# Fitting a minibinder to a HIT family protein

A tryptophan, set in a loop with proline, glutamine and threonine close by, is the landmark of this site on a HIT family protein from Pseudomonadota. The binder facing it has 75 residues and three helices. Every structure here is predicted, and every effect on binding is computed from those models, not measured.

Target sequence: METVFTRILAGEIPAAIIHRDARLFAFMDAGQLNPGHVLVAPCEPYATLLDMDEDLAADLMRLAHRVARAVQDAFQPAGLTLLQANRPAGWQTVPHAHIHVLPRHENDGVGLVWPRKDPGIEILREYAARIRLN

Starting binder: SLTPEEARAKYERLLEFMIEQMEDMKRRFHEAGVYEFDDLIEKFDEAAEEQRKAIEEGDAERFEELFGFYLRNVI

Predicted starting complex, target first:
């Protein structure tokens, strides 16, 4: 499967690559929500994080952490947001798993709307009981 | 370096690829009942039309200016 990110790896789409190894790469997001905005992704086009094996998903987060520290040191943002979207309902626009490392500043226009509910502790316990970790 | 004919072929392949990615995104989003990005999808359609014109006119600078629209909207 070819994605925008596999085309970047192939050199067919220009990008500023920060890191590339056999399994993972990191490159500057073209839109730069704020200076220093990086995308971190597996070289293979897994559609979502859920499609990756556990070890690769862990290594992806390890690389994102290294990138986040480097971005903090280089750009001195007021904050950082890591974002990983899966499938359309999660707002994933590119079907190639990736983590955003987003430098943040006060009033930078990046927002989330959280229409909170209040189901109560009994319902929360019912939800928790349905989640089985392997 | 690329000849003018090779550059045109490269841009046409990239445009077709971008259109396929947008059509797939639209289909998957609408199948999931997600419509929050319909305005963005419409802008992609408009950008694709302008990129097609840039290819036909040999306007590489305009194509490259429009080229990054999809990349600037990754979520």
């Amino acid at each position: 499967m070819e994605t925008v990110f596999t085309r970047i790896l192939a050199g067919e789409i220009p990008a500023a690559i920060i890191h590339r190894d056999a399994r993972l790469f990191a490159f500057m997001d073209a839109g730069q929500l704020n200076p220093g905005h990086v995308l971190v992704a597996p070289c293979e086009p897994y559609a979502t994080l859920l499609d990756m094996d556990e070890d690769l998903a862990a290594d992806l987060m390890r690389l994102a952490h290294r990138v986040a520290r480097a971005v903090q040191d280089a750009f001195q943002p007021a904050g950082l947001t890591l974002l990983q979207a899966n499938r359309p309902a999660g707002w994933q626009t590119v079907p190639h798993a990736h983590i955003h490392v987003l430098p943040r500043h006060e009033n930078d226009g990046v927002g989330l709307v959280w229409p909170r509910k209040d189901p109560g502790i009994e319902i929360l316990r019912e939800y928790a009981a349905r989640i089985r970790l392997n | 370096s690329l000849t003018p004919e090779e550059a045109r072929a490269k841009y046409e392949r990239l445009l077709e690829f971008m259109i396929e990615q947008m059509e797939d995104m639209k289909r998957r989003f609408h199948e999931a009942g997600v419509y929050e990005f319909d305005d963005l999808i419409e802008k992609f359609d408009e950008a694709a039309e302008e990129q097609r014109k840039a290819i036909e006119e040999g306007d590489a600078e305009r194509f490259e200016e429009l080229f990054g629209f999809y990349l600037r909207n990754v979520i």

The landmark is target W91, whose loop meets binder M25, F29, F37 and the C-terminal V74 and I75. Near the target's N-terminus, binder F17 lies against E2, T3, V4 and R7, while binder L14 and F67 touch target I13.

Each step makes one or more substitutions in the binder and is compared with the reference, the best design up to that point. The starting binder is the first reference.

## The tryptophan loop and the target's N-terminus

What does F29I do in helix 1? It is predicted to impair binding. Binder F29 rests against target P88, W91, Q92 and T93, whereas the isoleucine variant cannot be placed reliably. A shorter, branched side chain probably covers this loop less well than a broad ring.

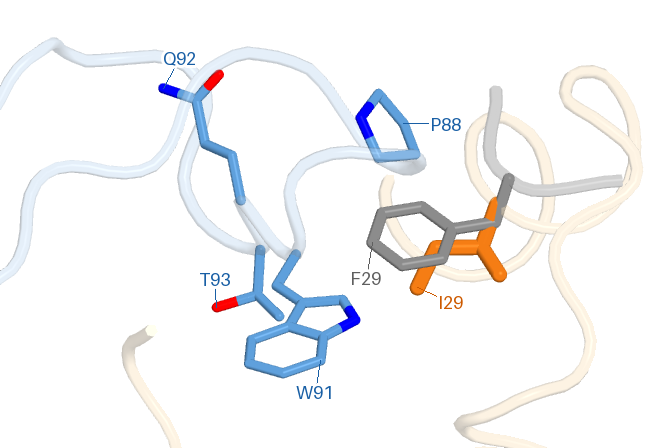
F29I beside target P88, W91, Q92 and T93, with the old side chain gray, the new one orange and target residues blue. The close-ups each come from a single predicted structure, whose polar contacts are dashed; the text goes by what most predictions agree on, which may be fewer bonds.

How does F17V+V74I, in helices 1 and 3, fare? It ranks far worse, and its position on the target becomes uncertain. Binder F17 spans target E2, T3, V4 and R7, and binder V74 sits against target L39, V94 and H98. Valine may leave the first patch uncovered, or isoleucine may crowd the second, but the effects cannot be separated.

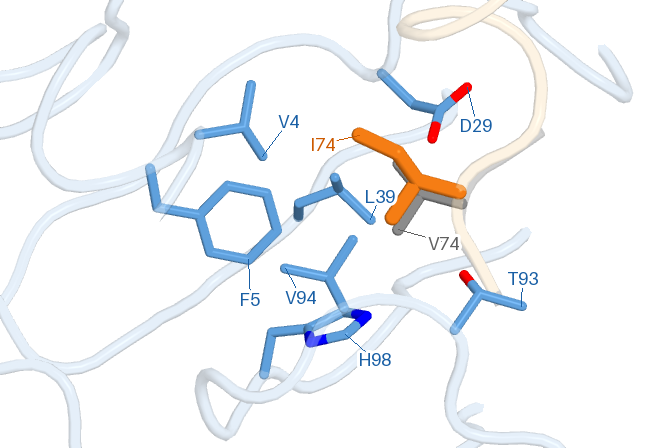
V74I among target residues including L39, T93, V94 and H98.

What happens with F17N alone? Predicted affinity decreases sharply. The ring that lies across target E2, T3, V4 and R7 is gone, and no dependable model of the complex emerges. Small, polar asparagine is presumably a poor partner for the valine and the carbon portions of its neighbours.

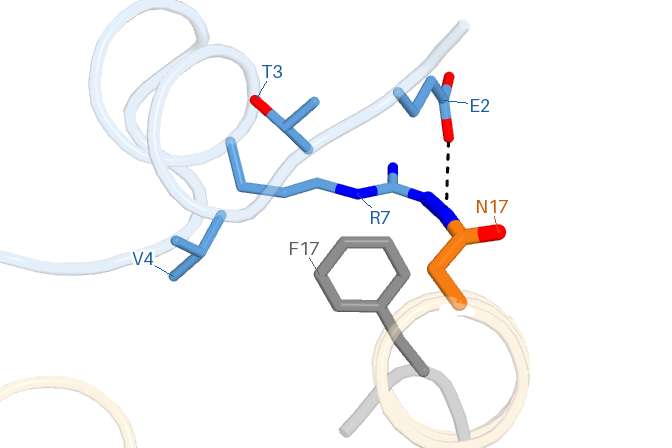
F17N with target E2, T3, V4 and R7.

How does the design respond to F29K? Predicted binding is greatly reduced, with no trustworthy placement of the lysine. A flexible, charged chain replaces the ring beside target P88 and W91, and shielding that charge from water would likely be costly. The starting binder remains the reference.

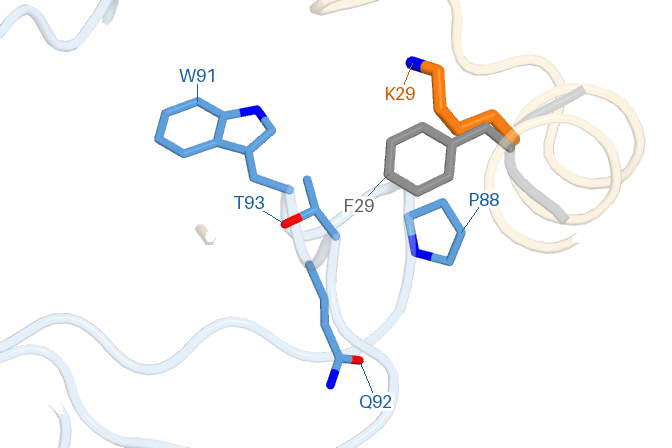
F29K with target P88, W91, Q92 and T93.

## Around the binder's C-terminus

What comes of M22A+I75M, in helix 1 and at the chain's end? Predicted affinity increases greatly, and this design becomes the reference.

Binder I75 lies against target W91 and T93, with its backbone hydrogen-bonded to target T93 and H98. M75 settles elsewhere, among target F5, F27, D29, A30 and L39. Binder V74 gains a hydrogen bond from its backbone to target T93, while binder V34 loses touch with target A89. Long, unbranched methionine plausibly reaches a mostly hydrophobic pocket that isoleucine misses. Binder position 22 has no consistent target contact before or after, but it could alter how the helices sit, so the gain belongs to the pair.

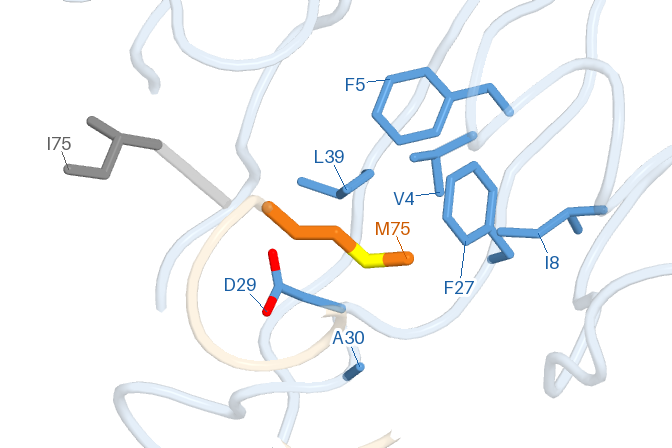
I75M, with the old binder laid onto the new pose, near target F5, F27, D29, A30 and L39.

Where does Y70W, in helix 3, leave the design? Predicted binding is essentially unchanged, and the reference keeps its tyrosine. Either ring leans on target V4, suggesting that the larger one adds little useful surface. Nearby, binder L71 picks up target A30 as binder V74 lets go of target V94.

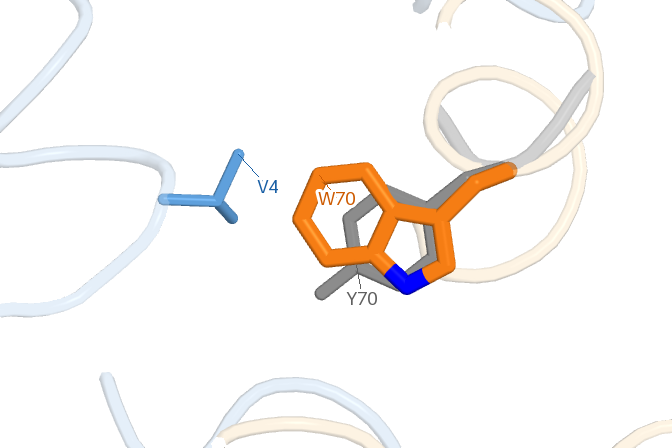
Y70W next to target V4.

## The supporting helices and the rim of the site

What is the effect of D45E in helix 2? The design ranks worse. The substitution keeps the negative charge and adds one carbon, and neither side chain has a lasting contact with the target. The contacts do not explain the loss.

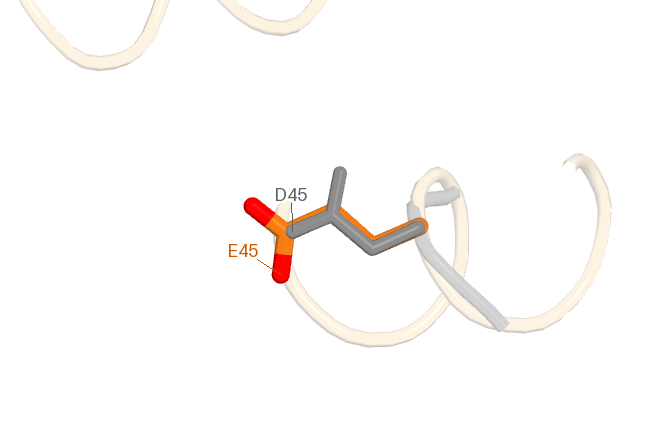
D45E, with no target residue close enough to be drawn.

How does K10A, in helix 1, compare? It is predicted to impair binding severely. Neither lysine nor alanine touches the target consistently, so the cause is unclear. Target E12 is in the vicinity, and a lost long-range attraction is one possibility; a change within the binder is another.

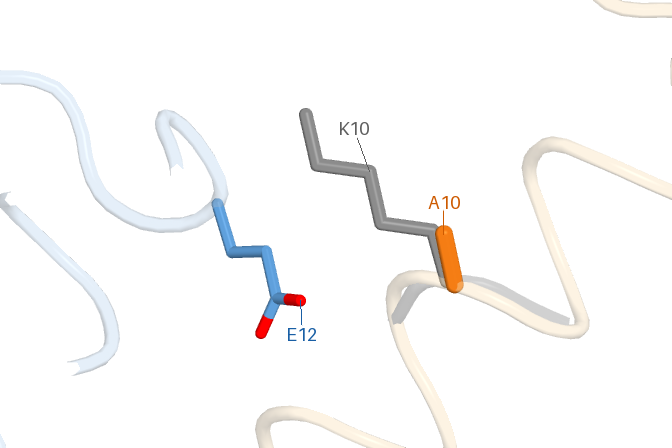
K10A with target E12.

What follows from F67Y in helix 3? Predicted affinity decreases steeply. Both rings touch target I13, so no lost partner accounts for the drop. Tyrosine differs only by a hydroxyl, which may be hard to accommodate beside a nonpolar isoleucine or among the binder's own helices.

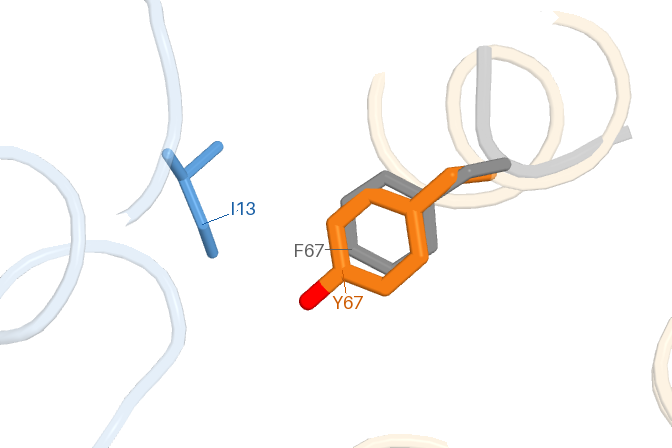
F67Y beside target I13.

## Helix 1 across the target surface

What does M25N+F29I do? Predicted binding is much reduced, and the binder's placement is no longer reliable. In the reference, binder M25 touches target T93, and binder F29 covers target P88, W91, Q92 and T93. Shrinking both probably strips packing from the same loop. F29I alone ranks worse in the starting binder, but the share due to M25N is unknown.

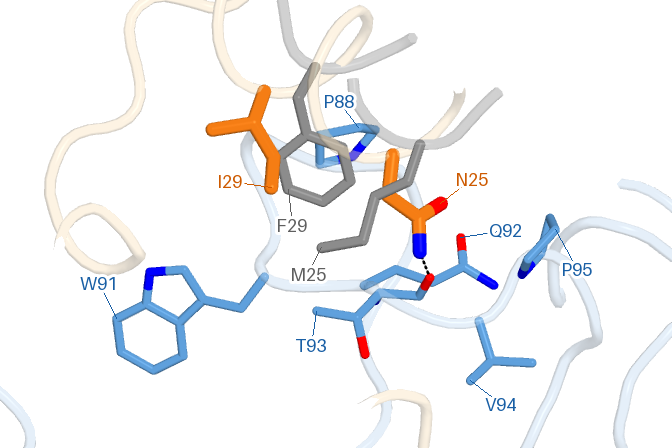
M25N+F29I with target P88 and the stretch from W91 to P95.

How does A32V turn out? It ranks worse than the reference. Binder A32 only grazes target P88 and A89, whereas valine makes fuller contact with both. Closer contact does not pay here, perhaps because valine crowds this edge or because its branched side chain suits a helix less well than alanine.

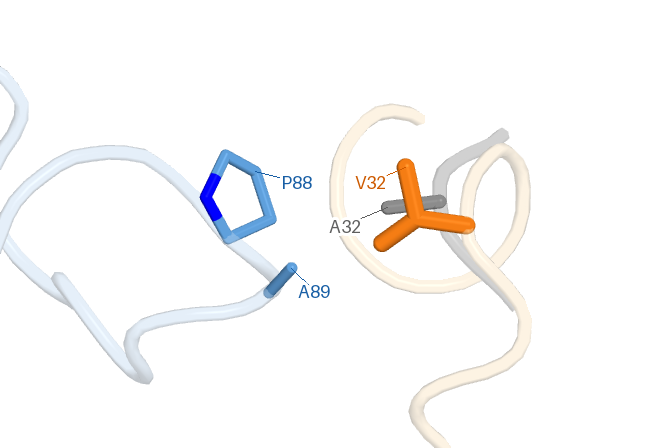
A32V facing target P88 and A89.

And M25Y? Predicted affinity decreases by a wide margin. Tyrosine touches target T93 just as methionine does, so the partner alone offers no explanation. A rigid, bulky ring may be unable to adapt to the loop as a flexible chain can.

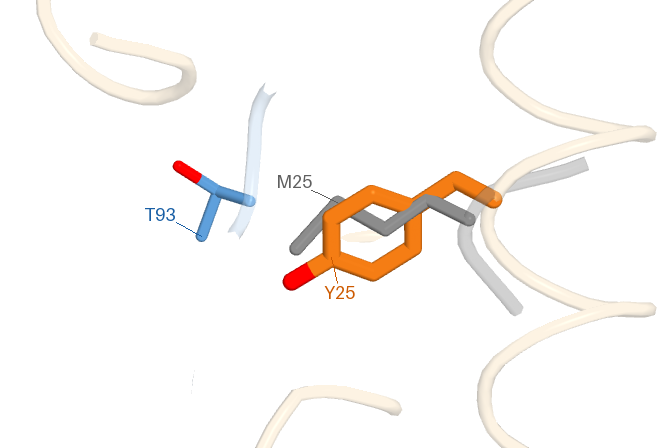
M25Y beside target T93.

What does F17Y change? Predicted binding is strongly reduced. Tyrosine keeps target V4 and R7 and forms a hydrogen bond to the V4 backbone, but gives up the packing against target E2 and T3. Binder Y70 also loses its contact with target V4. Satisfying the hydroxyl seems to shift the ring, at a cost that the new bond does not repay.

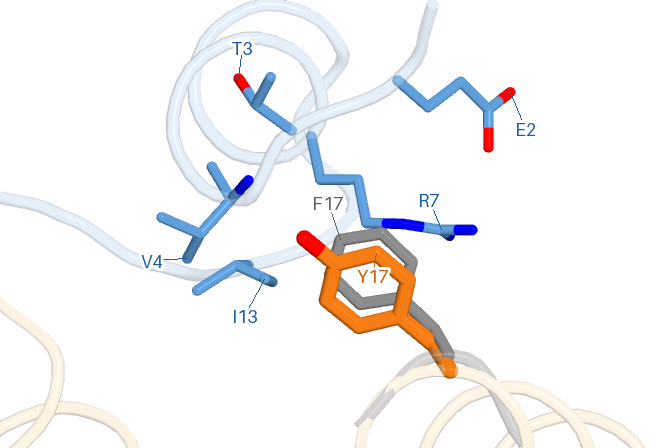
F17Y with target E2, T3, V4, R7 and I13.

## Helix 2, behind the interface

How does Q51M fare? It is predicted to improve binding, and joins M22A+I75M in the new reference. Neither glutamine nor methionine makes steady contact with the target. Elsewhere, binder V34 regains target A89, and binder M75 loses target F5. Methionine favors helices and might adjust the binder's internal packing, though the contacts do not establish a cause.

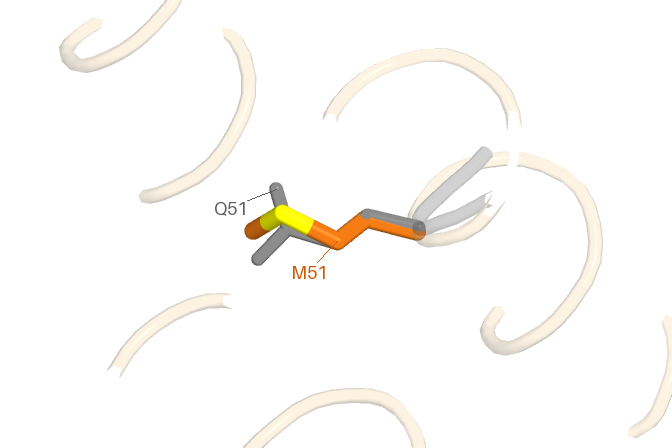
Q51M, with no target residue near enough to be drawn.

What does D45E do in this reference? Predicted binding is about the same, and the substitution is not carried forward. Position 45 still has no regular target partner, although binder V34 loses target P88. The same substitution ranks worse before Q51M, so its effect may depend on the surrounding sequence or reflect variation between predictions.

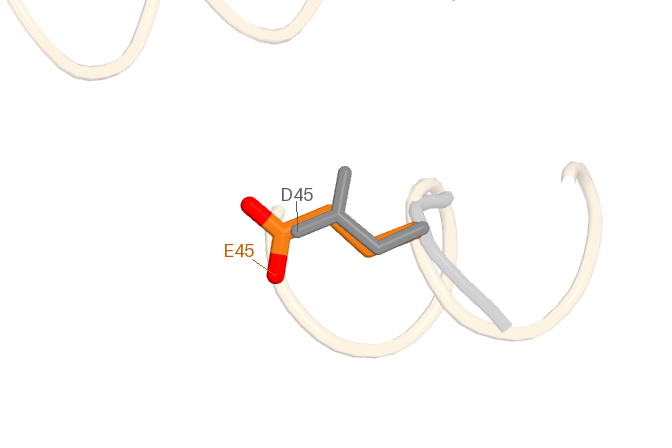
D45E, with no target residue within drawing range.

## Where helix 1 meets the target's loops

What is the result of L14R? Predicted affinity decreases. Binder L14 just brushes target E12 and I13, while arginine forms a hydrogen bond to the backbone of E12. Such a bond competes with water, and may not make up for removing a leucine that could support the binder's own packing.

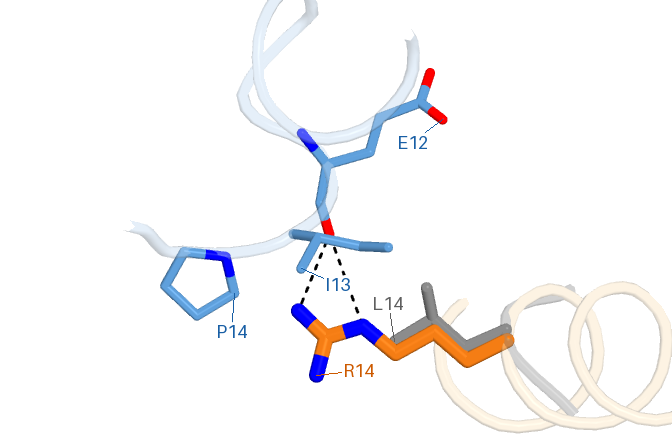
L14R near target E12, I13 and P14.

Where does F29E rank? It ranks worse than the reference. Of the phenylalanine's target partners, P88, Q92 and T93, glutamate retains only P88. Binder F37 gains target P88 and Q92, binder A32 loses P88, and binder Q21 adds a hydrogen bond to the backbone of target E2. The F37 ring may partly fill the vacancy, but as with isoleucine and lysine, the loop appears to prefer phenylalanine at binder position 29.

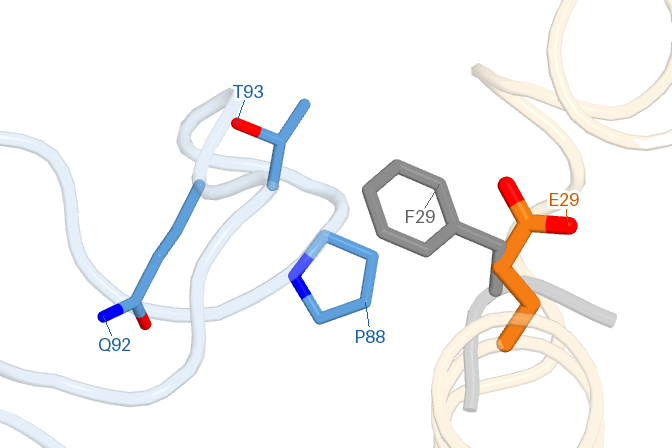
F29E with target P88, Q92 and T93.

What happens with F17K? It is predicted to impair binding greatly. Lysine forms a salt bridge with target E2 and still lies against target R7, but the ring's packing with E2, T3 and V4 disappears. Binder V34 also loses target A89. A charge pair apparently cannot replace a broad nonpolar face, in keeping with the other substitutions at this position.

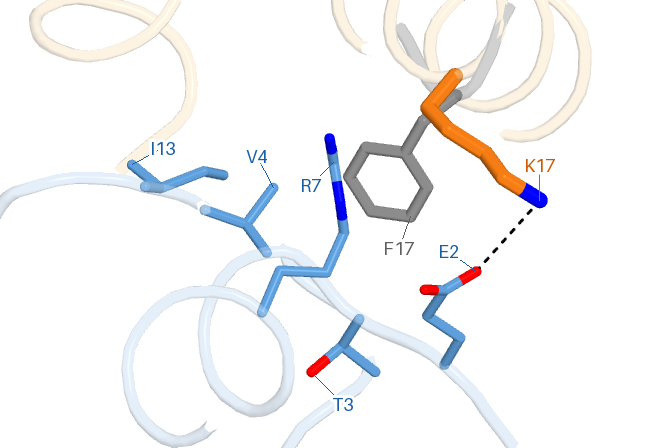
F17K with target E2, T3, V4, R7 and I13.

## What the site asks of a binder

The best design overall carries M22A+Q51M+I75M. It ranks far better than the starting binder, and its interface is predicted with confidence.

Final binder: SLTPEEARAKYERLLEFMIEQAEDMKRRFHEAGVYEFDDLIEKFDEAAEEMRKAIEEGDAERFEELFGFYLRNVM

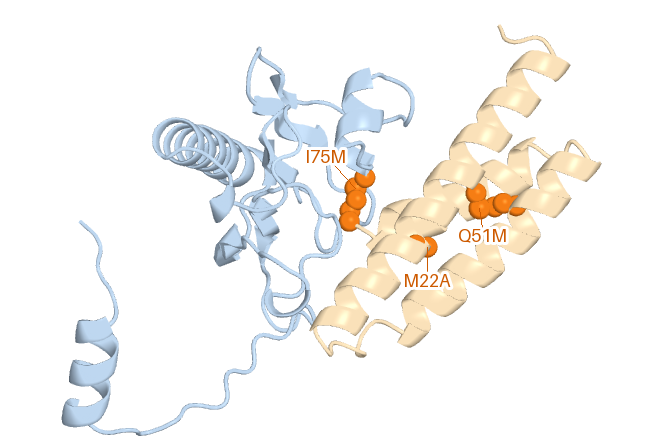
The whole final complex, with the target pale blue, the binder pale orange and the side chains that differ from the start as orange spheres.

The predictions favor phenylalanine at three binder positions: 17, across target E2, T3, V4 and R7; 29, against target P88, Q92 and T93; and 67, on target I13. Every replacement tried at these positions ranks worse, and even tyrosine is very costly at 17 and 67.

At the binder's C-terminus, they favor a long, flexible, nonpolar side chain, with M75 reaching target F27, D29, A30 and L39, although its predicted benefit is seen only together with M22A. Beside it, binder V74 touches target V94 and hydrogen-bonds through its backbone to target T93. The same target loop meets binder F37, at W91 and T93, and binder R28, which bonds to the T93 backbone and rests on P95. No step varies F37 or R28.

Elsewhere on the binder, the models prefer methionine to tyrosine at 25 and alanine to valine at 32, and accept either tyrosine or tryptophan at 70. Positions without steady target contact count too, with lysine favored at 10 and methionine at 51.

Above all, the predictions argue against trading nonpolar side chains for isolated polar bonds. L14R, F17Y and F17K each gain a hydrogen bond or salt bridge, and each reduces predicted binding.